The target was a DinB-like domain-containing protein from Bacteroidota. Its site combined a helical surface with neighboring loops, and the binder was a nanobody (VHH).

Target sequence: MNTEIQSIIHRIENVNNGEPWFGRAVFSIMDEVDSATAFEKPAGAPHSLIELLYHMITWADFTLKRLEKDIITDLKAAEELDWRKIDPKQHSWKKGLKEFKTIHKKIITLLKKKGDAFLNEKVDYRKYNYRFLLNGMIEHTIYHLGQVAYLNKMLS

Starting nanobody: QVQLVESGGGLVQAGGSLRLSCAASGYTLSDSLVGWYRQAPGKERELVAGISSSEDSTYYADSVKGRFTISRDNAKNTVYLQMNSLKPEDTAVYYCAADHGYGPFSYYWGQGTQVTVSS

Modelled complex:
């Protein structure tokens, strides 16, 4: 019985789209962001909402890529920026949020094919296992959600 | 302190050969995915070749396939790029990078070595 990996899948689903202990799901909070204000950077703020979203996408996409185990993709990832440069012609809140949701759906689909033993496997080219990676992704999403929610309230 | 140091660049005539080295200190390359990248003036940096922790997994860009060979010497903690049949369009700064650490952006980069291929 694969109790631990099922619990991780449930946590991803619940945190993103259910009823997490801290109240409001990630996708619900992010759906409330006004596309027009997403590019605004208040004085003293290090990042805009759109920068936060695409940073969160980058870390979720890293997780997906490591689950897919593709050497060419992994080599090309060396060129990626932690905080990508935003181009309003290519990046928008609506498009990015759809991408973020799609990445998580793909991750869950892959995880449903795995058992608990997978969580002990070493992540390719890292010094940690998939348990650490997946829990880290959830933590990173919640961490930056706090910044998104706070900044969105300031801009409202 | 982790460092990657490229060496072996220089000026060479078209058709010639060079061997680049990427030596690591403070970090063991044997478990790493290591890539060679190049950046010509006015162009974006591009992936040229890569080698996984297993020597069975290599990658080459189409522009260099058959001419360049990537290899690893774990005893010397070094990755090599053998570049044969060099062309003027191979002129660039060549960088090695190895992934490391906990986050997605824990790549170590060398400072680069200039390769200039004259016609």
């Amino acid at each position: 019985m694969n109790t631990e990996i099922q619990s991780i899948i449930h946590r991803i689903e619940n945190v993103n789209n259910g009823e997490p202990w801290f109240g409001r799901a990630v996708f619900s909070i992010m759906d409330e962001v006004d596309s027009a204000t997403a590019f605004e950077k208040p004085a003293g703020a290090p990042h805009s909402l759109i920068e936060l979203l695409y940073h969160m996408i980058t870390w979720a996409d890293f997780t997906l890529k490591r689950l897919e185990k593709d050497i060419i993709t992994d080599l090309k990832a060396a060129e990626e920026l932690d905080w990508r440069k935003i181009d309003p012609k290519q990046h928008s809140w609506k498009k990015g949020l759809k991408e973020f949701k799609t990445i998580h759906k793909k991750i869950i689909t892959l995880l449903k094919k795995k058992g608990d033993a997978f969580l002990n496997e070493k992540v390719d080219y890292r010094k940690y296992n998939y348990r650490f990676l997946l829990n880290g992704m959830i933590e990173h999403t919640i961490y930056h959600l706090g910044q998104v929610a706070y900044l969105n309230k300031m801009l409202s | 302190q982790v460092q990657l140091v490229e060496s072996g660049g220089g000026l060479v005539q078209a058709g010639g050969s060079l061997r680049l080295s990427c030596a690591a200190s403070g970090y063991t390359l044997s478990d790493s995915l290591v890539g060679w990248y190049r950046q010509a003036p006015g162009k974006e940096r591009e992936l040229v070749a890569g080698i996984s922790s297993s020597e069975d997994s290599t990658y080459y860009a189409d522009s260099v396939k058959g001419r360049f060979t990537i290899s690893r010497d774990n005893a010397k903690n070094t990755v090599y790029l053998q570049m044969n049949s060099l062309k003027p369009e191979d002129t660039a700064v060549y960088y090695c990078a190895a992934d490391h650490g906990y986050g997605p952006f824990s790549y170590y980069w060398g400072q680069g070595t200039q390769v200039t291929v004259s016609s």

All structures and binding effects here were computed, not measured, and may be mistaken. Numbering is sequential along each chain and follows no antibody scheme. Each design was compared with the baseline, the best design up to that point, beginning with the starting nanobody.

## Design 1

The L33->I/D99->Q/G101->E/P104->M variant was predicted to bind far worse. In the baseline, CDR1 residue L33 lay against target I71, D74, L75 and Y125. In CDR3, D99 formed salt bridges with target R66 and R126, and P104 rested on target W59 and F62. Losing the charge at 99 may have hurt, but the variant could not be placed reliably.

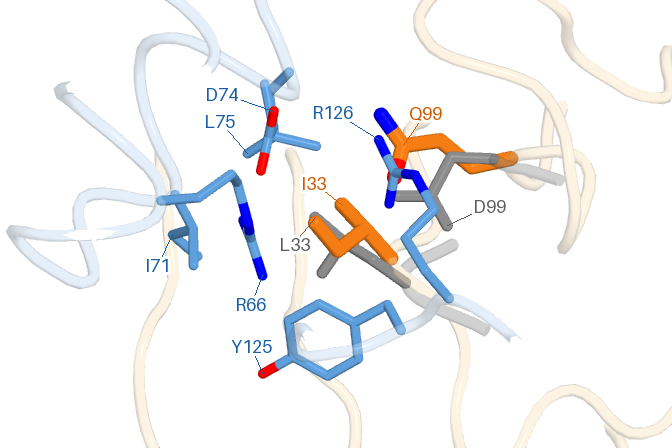
Binder L33->I/D99->Q near target R66, L75, Y125 and R126, with old side chains gray, new ones orange and target residues blue. In every panel, a dashed line is a polar contact in that particular model; the discussion ignores those that don't recur across predictions.

## Design 2

The predicted consequence of L33->F/Y59->F was greatly weakened binding. The mutations put a ring at 33 and removed the hydroxyl from CDR2 residue Y59, which had touched target I72 and L75. No dependable complex emerged, so crowding at 33 was only a possibility.

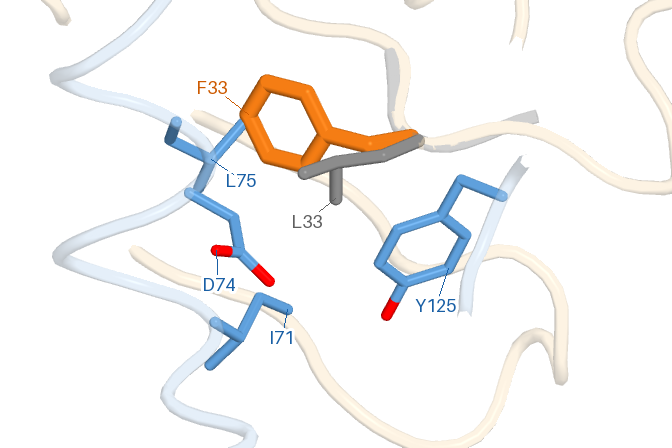
Binder L33->F, overlaid on the baseline pose, beside target I71, D74, L75 and Y125.

## Design 3

Incorporating D99->G/G101->Q/S106->T/Y107->W reduced predicted affinity. Glycine at 99 gave up the salt bridges. Binder Y107 had hydrogen-bonded to target R66 and the D74 backbone, whereas tryptophan simply leaned on target D74 and A78. Binder Q101 and T106 made little or no contact, so the lost polar bonds seemed the likelier cause.

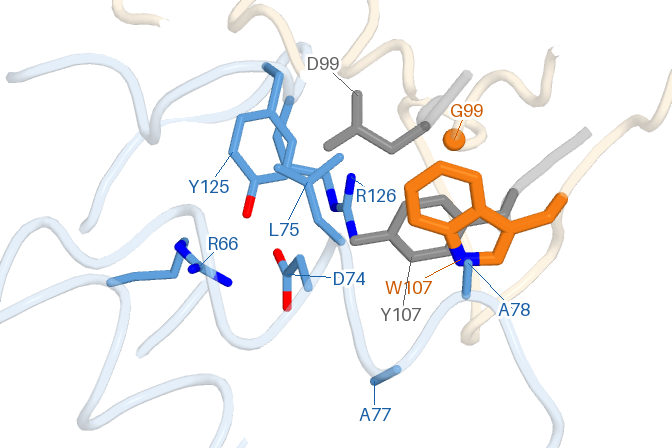
Binder Y107->W/D99->G with target R66, D74, A78 and R126.

## Design 4

With Y102->V/Y107->M, the binder's computed affinity fell steeply. Binder Y102 had lain against target Y128 and bonded to it through the backbone, while valine only grazed target R126. Methionine at 107 still reached target A78 but lost the tyrosine's hydrogen bonds. Both replacements probably covered the site less well than the rings had.

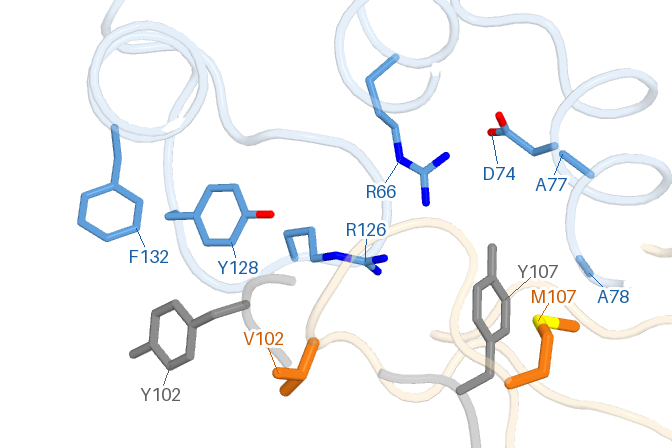
Binder Y107->M/Y102->V with target R66, A78, R126 and Y128.

## Design 5

The L33->Y/D99->M/G101->Y/F105->K variant was expected to bind much worse. Binder F105, in CDR3, had fitted against target T58, E80, L81 and D82. Lysine might suit those acids, but it offers no flat ring, and methionine at 99 cannot form salt bridges. The modelled complex was too uncertain to confirm either explanation.

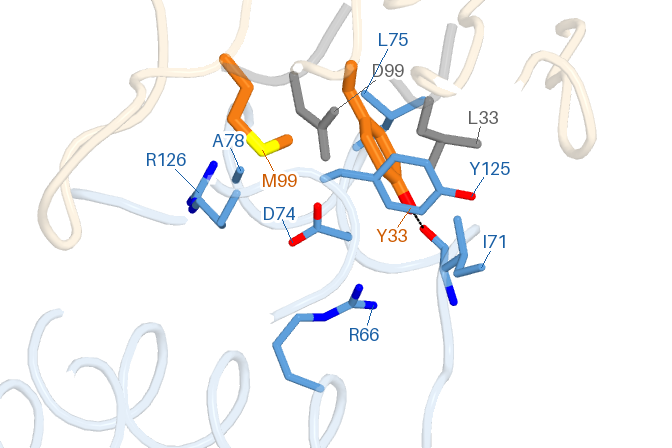
Binder L33->Y/D99->M with target R66, L75, Y125 and R126.

## Design 6

The consequence of Y59->F/G103->E was weaker predicted binding. Binder F59 still touched target I72 and L75, and E103 kept the glycine's backbone hydrogen bond to target R126. Elsewhere, binder D99 left target Y125 while binder Y102 and F105 gained contacts. These shifts did not clearly explain the decline.

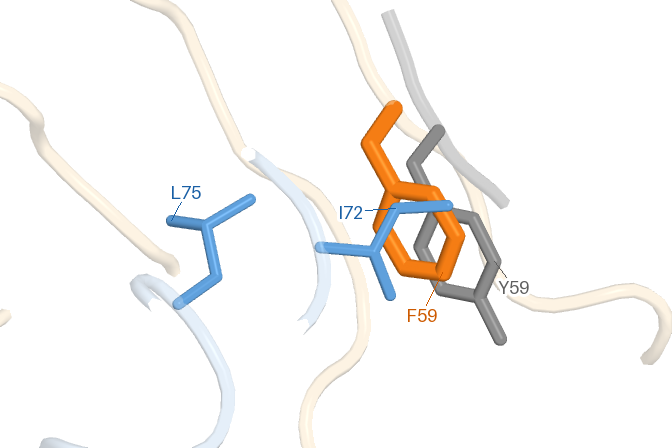
Binder Y59->F beside target I72 and L75.

## Design 7

Incorporating H100->F/Y102->T/P104->L/F105->L sharply reduced modelled affinity. CDR3 lost the rings that had met target Y128 and L81, along with the proline facing target W59 and F62. Proline restricts the backbone, so loop shape may have suffered too, although no trustworthy binding geometry was found.

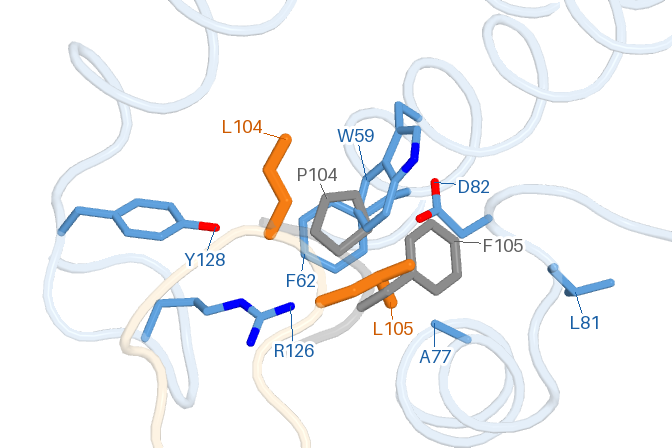
Binder F105->L/P104->L with target W59, F62, L81 and D82.

## Design 8

The binder was modified through L33->D/D99->F, and its predicted affinity plunged. Its position on the target was unresolved. Judging from the baseline, an acid would have landed near target D74 and L75, while the target arginines lost their acidic partner. The starting nanobody remained the baseline.

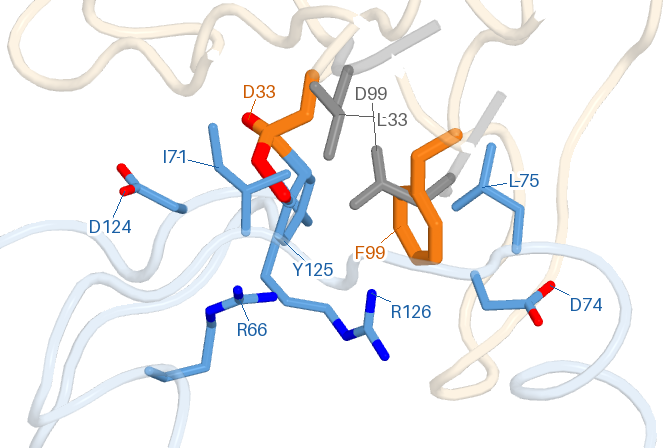
Binder L33->D/D99->F with target R66, D74, L75 and R126.

## Design 9

The F105->Y/Y107->W variant was predicted to bind better. Binder Y105 kept the phenylalanine's neighbors and added target A77. Binder W107 lay against target L75 and A78, without the tyrosine's hydrogen bonds. Larger aromatic surfaces may have compensated, which suggested that tryptophan alone did not explain design 3. Both mutations were carried into the new baseline.

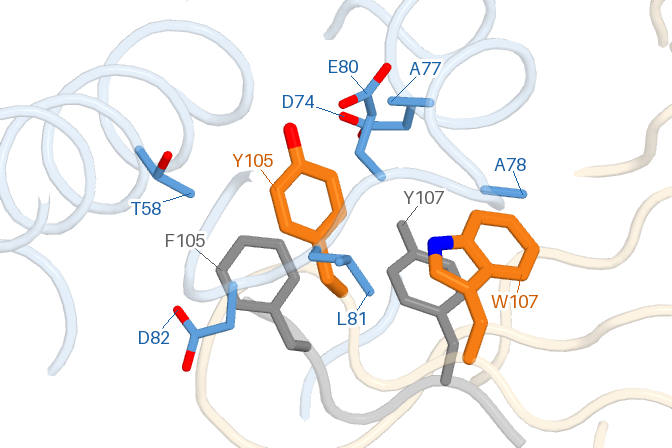
Binder F105->Y/Y107->W with target T58, A77, A78 and L81.

## Design 10

The computed consequence of G101->Q/Y102->E/G103->R/Y105->F was greatly strengthened binding. Binder position 101 traded a backbone hydrogen bond to target R126 for packing and a backbone-to-backbone bond with target K127. Binder R103 kept its backbone bond to target R126, while E102 only brushed target Y128 and F132, where tyrosine had packed. The restored F105 left target A77 and reached target W59 and F62.

The framework also shifted around target E79, which gained contact with binder Y37 and L47 but lost its salt bridge to binder R45. Backbone pairing and aromatic packing plausibly helped, though no mutation was isolated. This became the baseline, retaining W107.

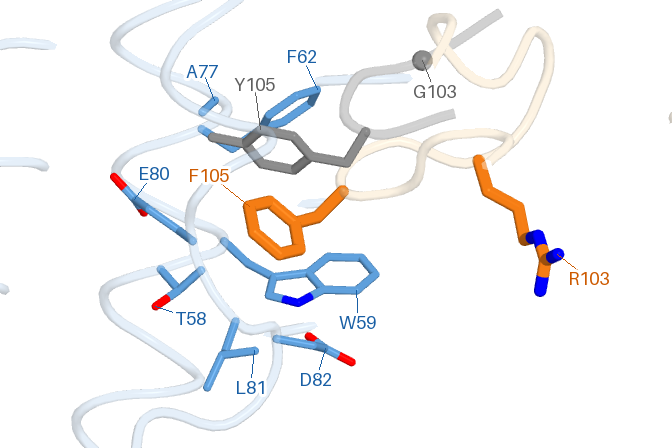
Binder Y105->F/G103->R, with the old binder overlaid on the new pose, near target T58, W59, F62 and L81.

## Design 11

Incorporating S53->Y/W107->I cut expected affinity severely. Binder W107 now spanned target F62, A77 and A78, a surface isoleucine might cover poorly. Tyrosine added bulk in CDR2, where serine had skimmed target Y125. Without a reliable complex, the cause stayed open.

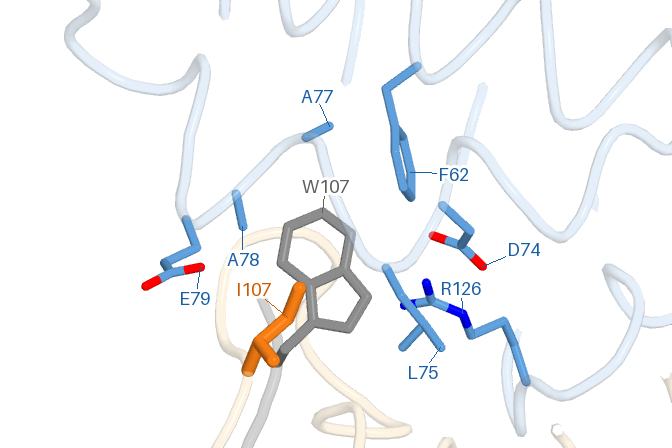
Binder W107->I with target F62, A77 and A78.

## Design 12

With L33->A/Q101->S/R103->G/W107->Y, predicted affinity dropped a long way. Every side chain shrank, which may have thinned the packing against target L75, K127 and F62. Binder G103 and Y107 had been compatible with the starting interface, but this combination gave no credible placement.

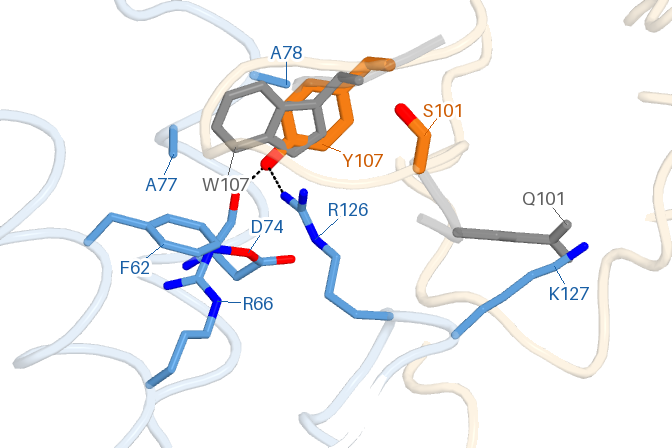
Binder W107->Y/Q101->S with target F62, A78, R126 and K127.

## Design 13

The L33->F/S57->N/D99->F/F105->D variant was modelled as binding far worse. Binder F99 spread across target I71, D74, L75, Y125 and R126 but made no salt bridges. Binder F33 retained only target L75, and D105 only target W59, perhaps repelled by target E80 and D82. The extra packing at 99 apparently could not offset these losses.

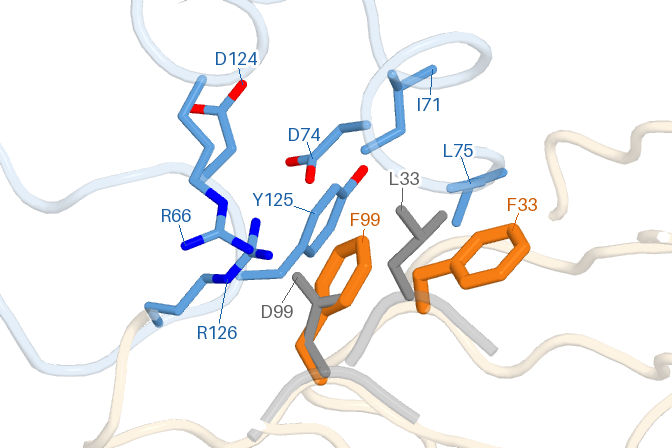
Binder D99->F/L33->F with target R66, I71, L75, Y125 and R126.

## Design 14

The consequence of D31->F/S57->T/R103->V/P104->W was much weaker predicted binding. Binder V103 and W104 kept their backbone bonds to target R126, and W104 still met target W59 and F62 but lost L133. Binder L47 also parted from target E79. Tryptophan may have displaced the loop, outweighing a new salt bridge between binder E102 and target K127.

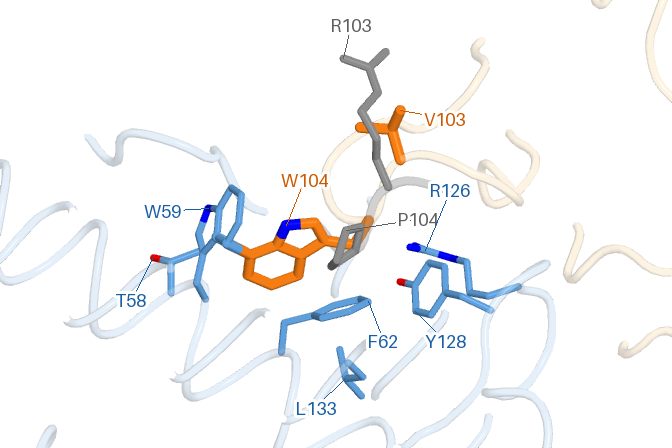
Binder P104->W/R103->V with target W59, F62, R126 and L133.

## Design 15

Incorporating R103->W/F105->V greatly reduced computed affinity. Binder W103 touched target W59 and H140, and its backbone bond to target R126 disappeared. Valine at 105 kept target W59 and F62 but seemed too short to reach T58, E80, L81 and D82. The baseline was unchanged.

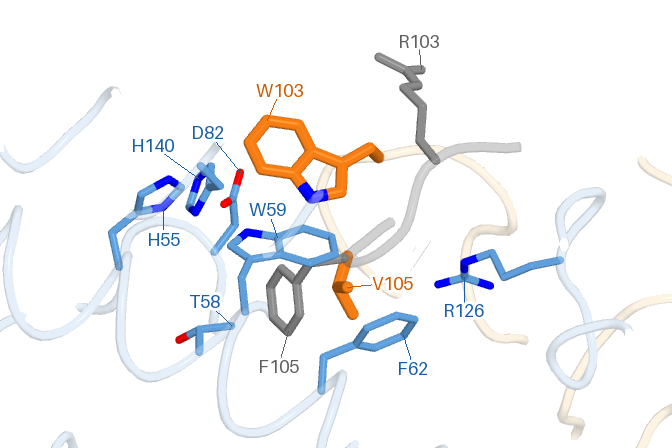
Binder F105->V/R103->W with target W59, F62, R126 and H140.

## Final design and target preferences

Design 10 was the best overall. It carried G101->Q/Y102->E/G103->R/Y107->W and was predicted to bind far better than the starting nanobody.

Final sequence: QVQLVESGGGLVQAGGSLRLSCAASGYTLSDSLVGWYRQAPGKERELVAGISSSEDSTYYADSVKGRFTISRDNAKNTVYLQMNSLKPEDTAVYYCAADHQERPFSWYWGQGTQVTVSS

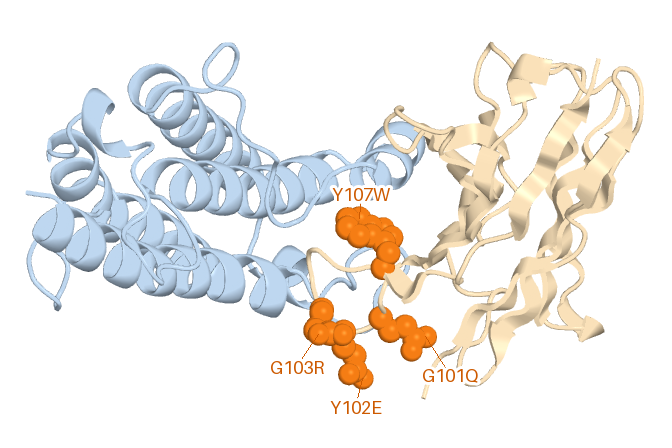
The final complex, with the target pale blue, the binder pale orange and side chains that differ from the start as orange spheres.

The predictions favored a CDR3 whose backbone hydrogen-bonded to target R126 and K127, with an aspartate at 99 pairing with target R66 and R126. They favored proline at 104 against target W59, F62 and L133, phenylalanine or tyrosine at 105 beside target T58 and L81, and a large aromatic at 107 over target A78. Binder L33, Y37 and L47 completed the interface around target L75.

Binder positions 101 to 103 accepted polar and charged side chains, and their hydrogen bonds ran through the backbone. The predictions disfavored designs that replaced binder L33, D99 or P104, or removed the ring at 105 or 107. Because mutations always came in groups, each of these preferences remained an inference.